# Fitting an antibody to a charged helical surface

A surface that mixes hydrophobic and charged side chains makes competing demands: a binder must cover the nonpolar groups without leaving nearby charges buried and unpaired. This largely helical site, on a TROVE domain-containing protein from a Chloroflexota bacterium, poses that problem to an antibody Fv. All structures here are models, and each gain, loss or tie in binding is computed rather than measured.

Target sequence: MSAKPSVEDTQPMKATPDPLPIIESLWSEKHPGQSEINLRGLLPAAKARGDQTYLAELLTVISRSLTMQGKTKIARKSLSTVERLLTTDMPRVRVMYLIERGRVFANSNEPSKASILWRSAWKVARDLGEQELANQAAQLHATLKKERPDIRDTHNPRDTGGLKSSAVAG

Starting Fv: VH: EVQLVESGGGLVQPGGSLRLSCAASGFTFSLYFIHWVRQAPGKGLEWVGALYNPSYSFYNSNLKSRFTISRDTSKNTVYLQMNSLRAEDTAVYYCARGGEGDNILLFAYWGQGTLVTVSS VL: DIQMTQSPSSLSASVGDRVTITCRASESINKYLSWYQQKPGKAPKLLIYNANTLQSGVPSRFSGSGSGTDFTLTISSLQPEDFATYYCKQGNELPFTFGQGTKVEIK

Here is the predicted structure of the unmutated complex.
């Protein structure tokens, strides 16, 4: 799409717009409410760019901020939008989606579903070489199993996609 | 529009192996969990396991590790590999597609099933 | 594992009757109860999920209620195509488990 002509007459002629911010740089675990405000501030720019992968990622992190504030009903709405945006071309965002859907399950007293989603996220992330996301999923799963050791693990022992003890040391 | 078609059932001797197929159409295959559920003749339903993406499967721990769920990356097809078959594995085997949102693991749509008979 | 117990195991009814089937979970499953209809030689068909939400294309004579451990499927006016076996299933915890079924037969 060509740039819109002469919207701001004093600006230099640019062929490409400035890059959008790195979404995770706006995330703070200690301040999920402020993170939500800052992330939502990016929505108009993300929509204007038409970058569906960026938009899906942004909505996923918005959902995280909502879930960590206990606003799970609103978090679910954000994740439903992500679900409609997801394509096979967005494998990294699919991992993030699974992590956040699992977080909603955990915060809704559905730990078995959270466990399944976080194991799925870990395996997909590992296969993609997304080591940071794989570590996040493994840590979430390990914490859940410590809090709820009664959760049944349906892992097939012959399936090499199961979590390794060294991977969950976080 | 969502369609699931199982195949590969038949008569097999105890100790044998069989691979069932679930051909899927009408949806973006890689975005959904695919379940296997079985029903012994005259009995109720039992969840066997599920697959998400090619290598991420979960199983009913009560059925032990004789079953493996996989997919063909070139087709919209999920497989159930059954080894060391026993008479108790005689059942109609169904595949089912998962749901969405909070119901991502729901058995939303079902195939018509394929019969496996384990007998001498 | 969460046991799902259906009652009755079978019932006989006439077209037009109100039919009620119950399902009890051995521990709380929140709202994560689904109901399936199965006719002889056919696959199960999802009727209701999340205890009381009708699946798309299911007639409004079907309804569900309950939460926690006690759940009910109601058919407000039984039709000839409703003679089938009905299963409940909990979706709260692995392994997913089904009730033993309720056969609804023509009187």
């Amino acid at each position: 799409m060509s740039a819109k002509p002469s919207v701001e007459d004093t600006q230099p002629m640019k062929a490409t717009p400035d890059p959008l911010p790195i979404i995770e740089s706006l995330w703070s675990e200690k301040h999920p409410g402020q993170s939500e405000i800052n992330l939502r501030g990016l929505l108009p720019a993300a929509k204007a760019r038409g970058d569906q992968t960026y938009l899906a990622e942004l909505l996923t992190v918005i959902s995280r901020s909502l879930t960590m504030q206990g606003k799970t009903k609103i978090a679910r709405k954000s994740l439903s939008t992500v679900e409609r945006l997801l394509t096979t071309d967005m494998p990294r965002v699919r991992v993030m989606y699974l992590i956040e859907r699992g977080r909603v399950f955990a915060n809704s007293n559905e730990p078995s579903k959270a466990s399944i989603l976080w194991r799925s996220a870990w395996k997909v992330a590992r296969d993609l070489g997304e080591q940071e996301l794989a570590n996040q999923a493994a840590q979430l799963h390990a914490t859940l199993k410590k809090e709820r050791p009664d959760i049944r693990d349906t892992h097939n022992p012959r399936d090499t996609g199961g979590l390794k003890s060294s991977a969950v040391a976080g | 529009e969502v369609q699931l078609v199982e195949s590969g059932g038949g008569l097999v001797q105890p100790g044998g192996s069989l691979r069932l197929s679930c051909a899927a159409s009408g949806f973006t295959f890689s975005l959904y969990f695919i379940h296997w559920v079985r029903q012994a003749p005259g009995k109720g339903l039992e969840w066997v396991g599920a697959l998400y993406n090619p290598s991420y499967s979960f199983y009913n721990s009560n059925l032990k590790s004789r079953f493996t769920i996989s997919r063909d990356t070139s087709k919209n097809t999920v497989y159930l590999q059954m080894n060391s078959l026993r008479a108790e594995d005689t059942a109609v085997y169904y595949c089912a597609r998962g749901g969405e949102g909070d119901n991502i693991l729901l058995f939303a749509y079902w195939g018509q099933g394929t019969l496996v008979t384990v007998s001498s | 594992d969460i046991q799902m117990t259906q009652s009755p195991s079978s019932l006989s009814a006439s077209v037009g009757d109100r039919v009620t089937i119950t399902c009890r979970a051995s521990e709380s499953i929140n709202k994560y109860l689904s109901w399936y209809q199965q006719k002889p030689g056919k696959a199960p068909k999802l009727l209701i999920y999340n205890a009381n939400t009708l699946q798309s294309g299911v007639p409004s004579r079907f309804s569900g209620s309950g939460s926690g451990t006690d759940f009910t499927l109601t058919i407000s006016s039984l039709q000839p195509e409703d003679f089938a076996t009905y299963y409940c299933k909990q979706g709260n915890e692995l392994p997913f488990t089904f009730g033993q079924g309720t056969k609804v037969e023509i009187k």

Antibody residues are marked HC (heavy chain) or LC (light chain), and all others belong to the target. Numbering is sequential along each chain. Each mutation is made in, and compared with, the working design, meaning the best so far.

## 1. HC I104V

HC I104, in CDR-H3, packs against target F105 and L117. Valine keeps the branched shape but is one carbon shorter. The design is predicted to bind much worse and is set aside. No reliable complex emerges, which suggests that isoleucine's full reach is needed to fill this hydrophobic patch.

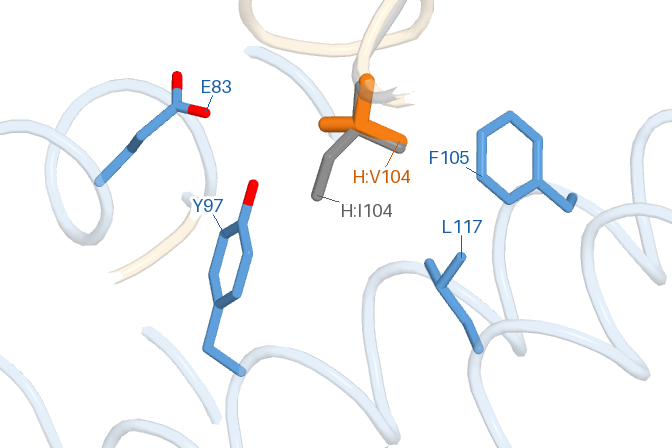
HC I104V near target E83, Y97, F105 and L117, with the old side chain gray, the new one orange and target residues blue. Here and below, any dashes link polar atoms that lie close in one sampled model; the text counts only contacts that most of the models share.

## 2. HC G101D

The backbone of HC G101, also in CDR-H3, hydrogen-bonds to target E83. Aspartate here yields a far poorer predicted binder, so glycine stays. The complex cannot be modelled with confidence. A side chain may crowd the loop or distort its backbone, and an acidic one could also repel E83.

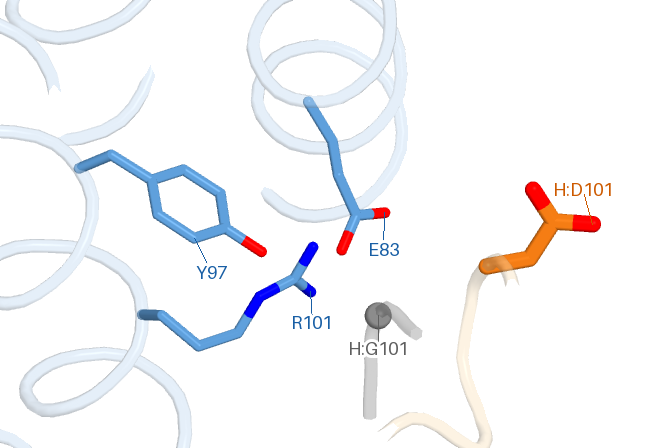
HC G101D laid onto the working design's pose, near target E83, Y97 and R101.

## 3. HC E100T

Next along the loop, HC E100 lies against target E83, bringing like charges together. With neutral threonine, the Fv is predicted to bind better and becomes the working design.

HC T100 only grazes E83. The pose shifts, letting HC Y59 pack against target R152 while the HC F67 backbone hydrogen-bonds to it. Relief of charge repulsion is the likely benefit.

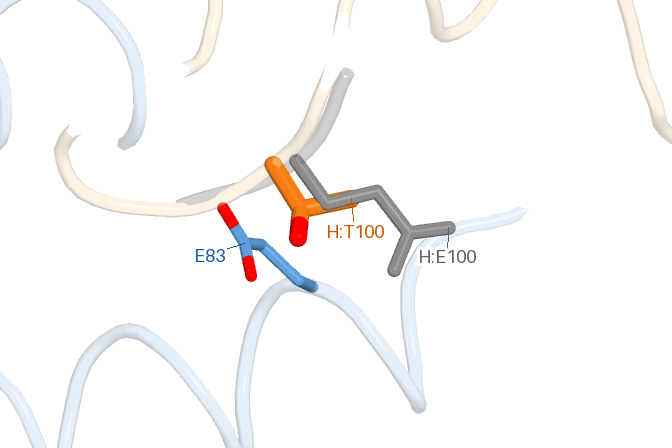
HC E100T beside target E83.

## 4. LC G91A

LC G91, in CDR-L3, makes only faint contact with target K113, and alanine adds just a methyl group. The design is predicted to bind much worse and is dropped.

The K113 contact stays faint, but the pose moves and HC Y59 and HC F67 lose R152. These changes do not clearly explain so large a penalty; the loop may need glycine's compactness or flexibility.

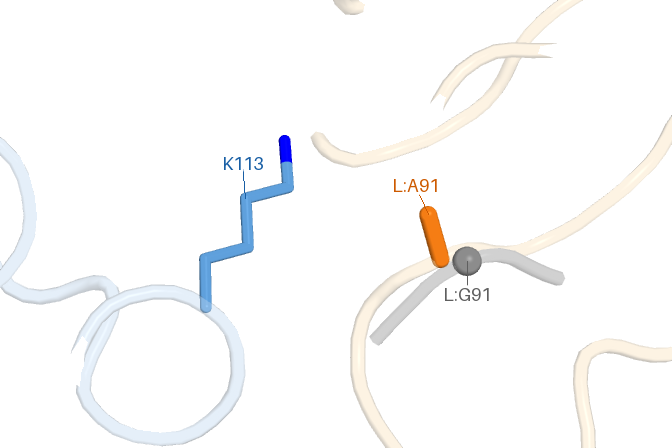
LC G91A beside target K113.

## 5. HC Y56D

The ring of HC Y56, in CDR-H2, rests on target R119, S120, K123 and D153. Substituting aspartate leaves predicted binding about the same, and tyrosine is retained.

HC D56 forms salt bridges with R119 and K123 and hydrogen-bonds to S120. In the shifted pose, HC S57 and HC F58 also engage R119, while the heavy-chain contacts with R152 disappear. The gains probably just offset the lost packing and the cost of stripping water from charged groups.

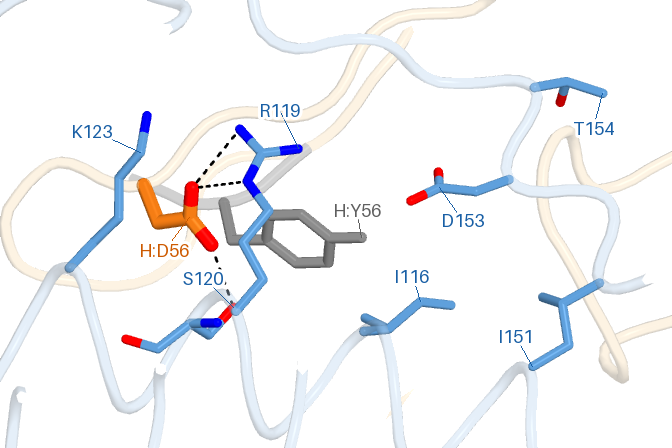
HC Y56D among target I116, R119, S120, K123, I151, D153 and T154.

## 6. HC F33V

HC F33, in CDR-H1, covers target I116 and L117. Valine is also hydrophobic, but smaller. The result is a much poorer predicted binder and is discarded. With no dependable pose to inspect, a reasonable inference is that valine leaves a gap where the ring lay.

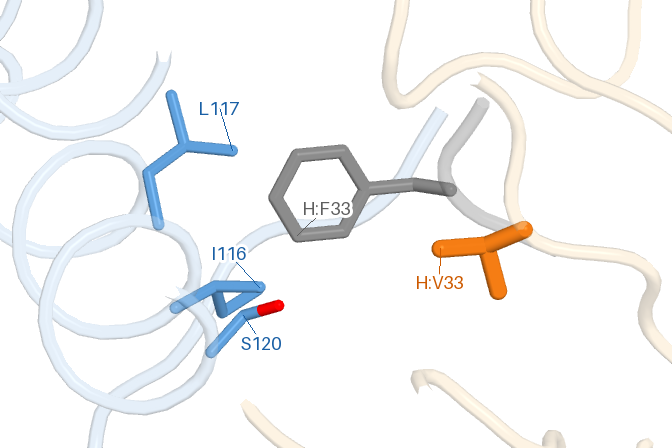
HC F33V near target I116, L117 and S120.

## 7. HC G101T

Threonine now replaces HC G101, whose backbone bonds to target E83. This design is predicted to bind far worse, and glycine again remains. Its placement on the target is uncertain. Since a neutral residue fares badly as well as an acidic one, limited space or backbone geometry is a likelier explanation than charge alone.

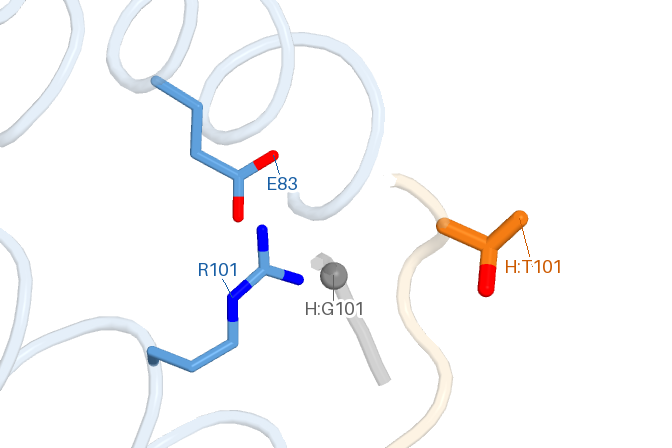
HC G101T superimposed on the working design's pose, near target E83 and R101.

## 8. LC E93D

LC E93, in CDR-L3, just brushes target S112. Aspartate carries the same charge on a shorter side chain. Predicted binding is essentially unchanged, so the working design stands.

As the pose adjusts, LC D93 packs against S112 and hydrogen-bonds to it. The bond may add little because both partners could otherwise bond with water.

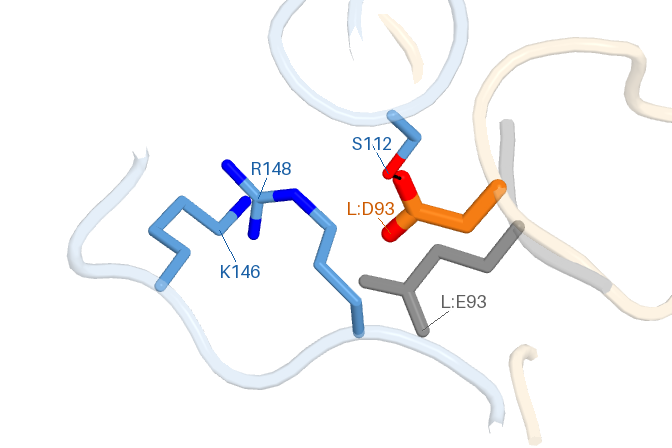
LC E93D near target S112, K146 and R148.

## 9. LC E93Y

The same glutamate, with its light touch on target S112, is exchanged for a large, neutral tyrosine. The two Fvs are comparable predicted binders, and glutamate is kept.

LC Y93 only skims S112 and R152. The pose shifts so that R152 leaves HC Y59 and HC F67 for a salt bridge with LC E27 and a backbone hydrogen bond with LC L94, which also packs on target D153. One set of contacts appears to substitute for another.

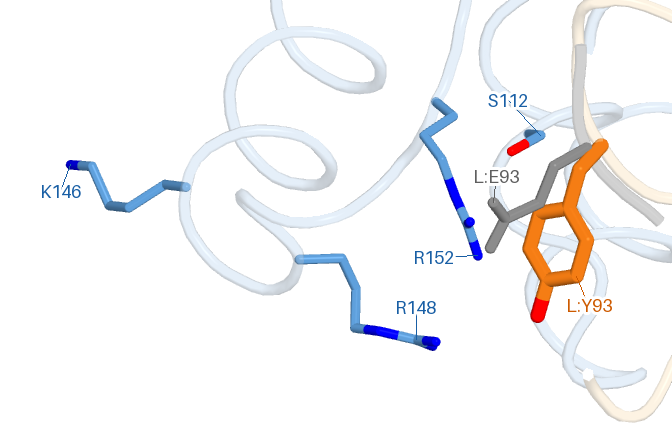
LC E93Y near target S112, K146, R148 and R152.

## 10. HC F33M

Methionine, longer and more flexible than valine, takes the place of HC F33 against target I116 and L117. The Fv is predicted to bind much worse, and the mutation is abandoned. Modelling again gives no trustworthy complex. Together, the two substitutions suggest that hydrophobicity is insufficient without the ring's bulk and flat shape.

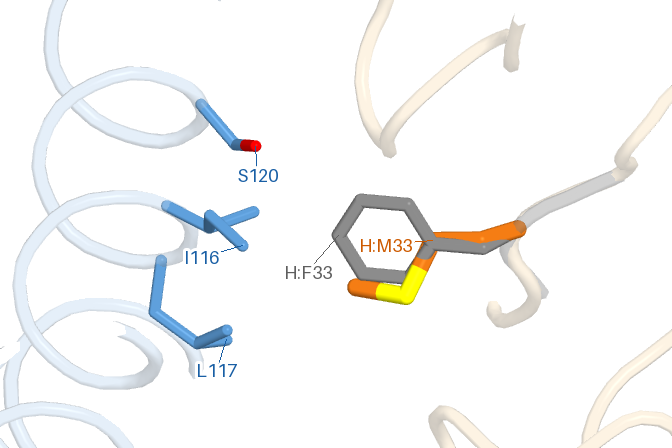
HC F33M overlaid on the working design's pose, near target I116, L117 and S120.

## 11. LC Y32K

LC Y32, in CDR-L1, both packs against target E110 and hydrogen-bonds to it. Lysine offers the opposite charge to that glutamate. It makes a poorer predicted binder and is not adopted.

A salt bridge with E110 does form, while the heavy-chain contacts with R152 are lost. A flexible, strongly hydrated lysine may be an inadequate substitute for a rigid ring bearing a hydroxyl, especially with target K113 nearby.

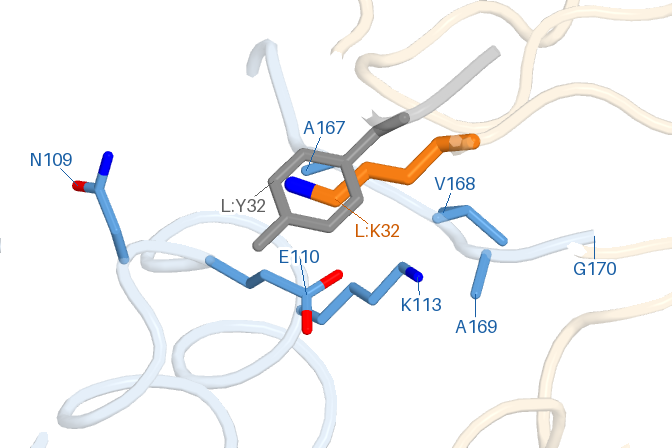
LC Y32K near target N109, E110, K113 and residues A167 to G170.

## 12. HC L31F

HC L31, in CDR-H1, packs against target L86 and R94. Phenylalanine presents a broader nonpolar face. This Fv is predicted to bind better and takes over as the working design, carrying HC E100T with it.

With a shift in pose, the ring keeps both contacts and reaches T87 and T88. Fuller coverage of this target loop probably accounts for the gain.

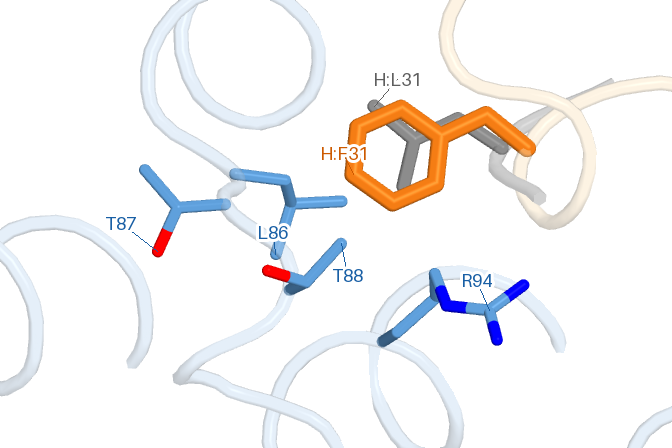
HC L31F against target L86, T87, T88 and R94.

## 13. HC P54S

HC P54, in CDR-H2, sits at the fringe of target D127. Serine removes proline's constraint on the backbone. The design is a better predicted binder, and the mutation joins the working design.

HC S54 has no consistent target contact. Instead, the pose shifts and other residues gain packing: HC S55 on V124, HC Y59 on N156 and LC L94 on T154. The benefit seems indirect, perhaps arising from a loop freer to settle.

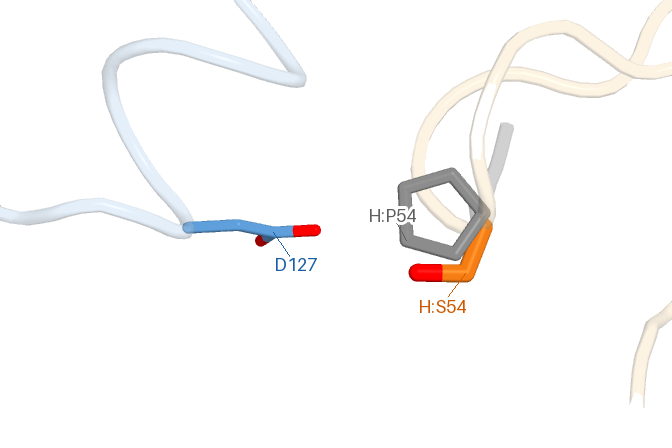
HC P54S beside target D127.

## 14. HC Y56V

In the working design, HC Y56 lies across target R119, S120 and K123. With the smaller valine, the Fv is predicted to bind about as well, and tyrosine stays.

HC V56 retains S120 and K123, and HC F58 picks up R119, although HC Y52 and HC S55 lose some packing along the same helix. As with aspartate, neighbors seem able to compensate for the missing ring.

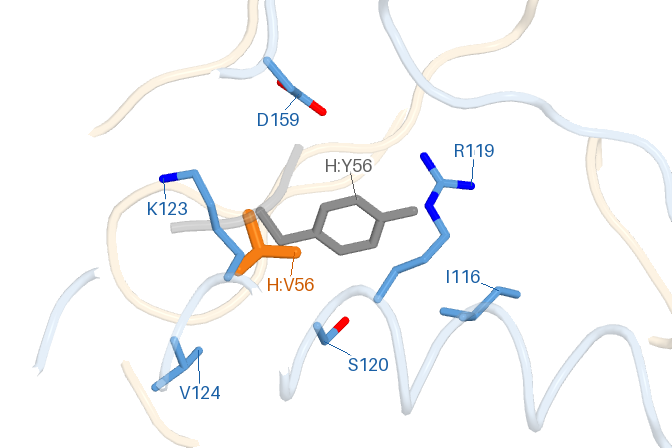
HC Y56V among target I116, R119, S120, K123, V124 and D159.

## 15. HC F58P

HC F58, in CDR-H2, packs against target I116. Proline removes the aromatic ring and restricts the backbone. Binding is predicted to be worse, so phenylalanine is kept.

HC P58 makes no lasting target contact, and HC S55 loses V124, although HC F33 gains packing on L117. Reduced cover over I116, a distorted loop or both could be responsible.

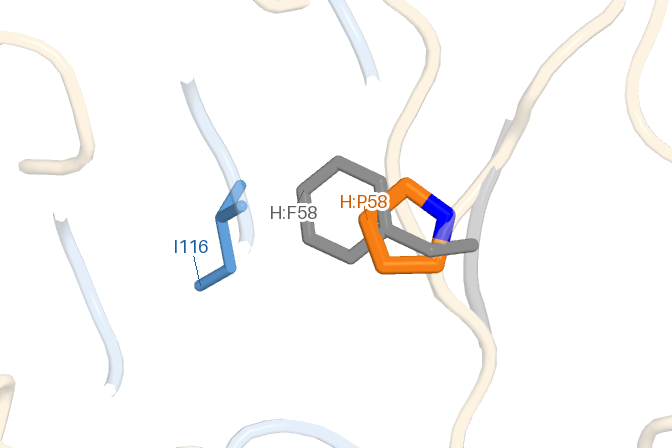
HC F58P beside target I116.

## What this target asks of a binder

The best design combines HC L31F, HC P54S and HC E100T. It is predicted to bind much better than the starting Fv, and its interface is modelled with confidence.

Final Fv: VH: EVQLVESGGGLVQPGGSLRLSCAASGFTFSFYFIHWVRQAPGKGLEWVGALYNSSYSFYNSNLKSRFTISRDTSKNTVYLQMNSLRAEDTAVYYCARGGTGDNILLFAYWGQGTLVTVSS VL: DIQMTQSPSSLSASVGDRVTITCRASESINKYLSWYQQKPGKAPKLLIYNANTLQSGVPSRFSGSGSGTDFTLTISSLQPEDFATYYCKQGNELPFTFGQGTKVEIK

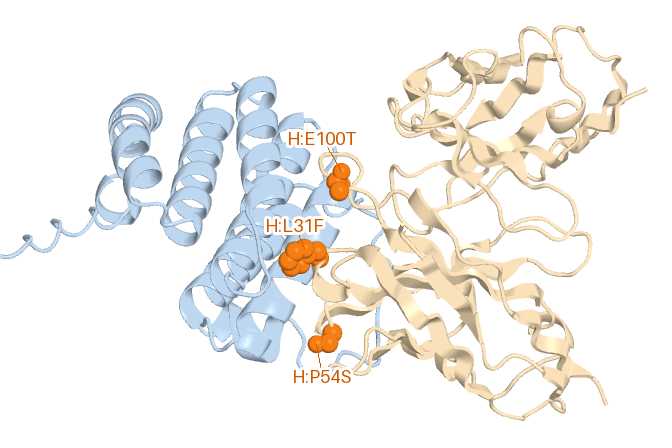
The final complex, with the target pale blue, the Fv pale orange and side chains that differ from the start shown as orange spheres.

The predictions favor full hydrophobic coverage of target F105, I116 and L117, supplied by isoleucine at HC 104 and phenylalanine at HC 33 and HC 58. They also favor phenylalanine at HC 31, against T87, T88 and R94, and tyrosine over lysine at LC 32, against E110. HC D102 pairs with R76 and R101, HC S55 bonds to D127, and HC L105 and LC L94 add packing on I116, though these positions are untested.

Near the acidic E83, the models prefer neutral threonine to glutamate at HC 100. In the loops, they favor glycine at HC 101 and LC 91, and serine over proline at HC 54. HC 56 and LC 93 tolerate varied side chains without predicted gain. On this computed evidence, avoid shrinking the central hydrophobic residues, adding side chains at the two glycines, placing an acid against E83, or assuming that a new salt bridge will outperform an aromatic contact.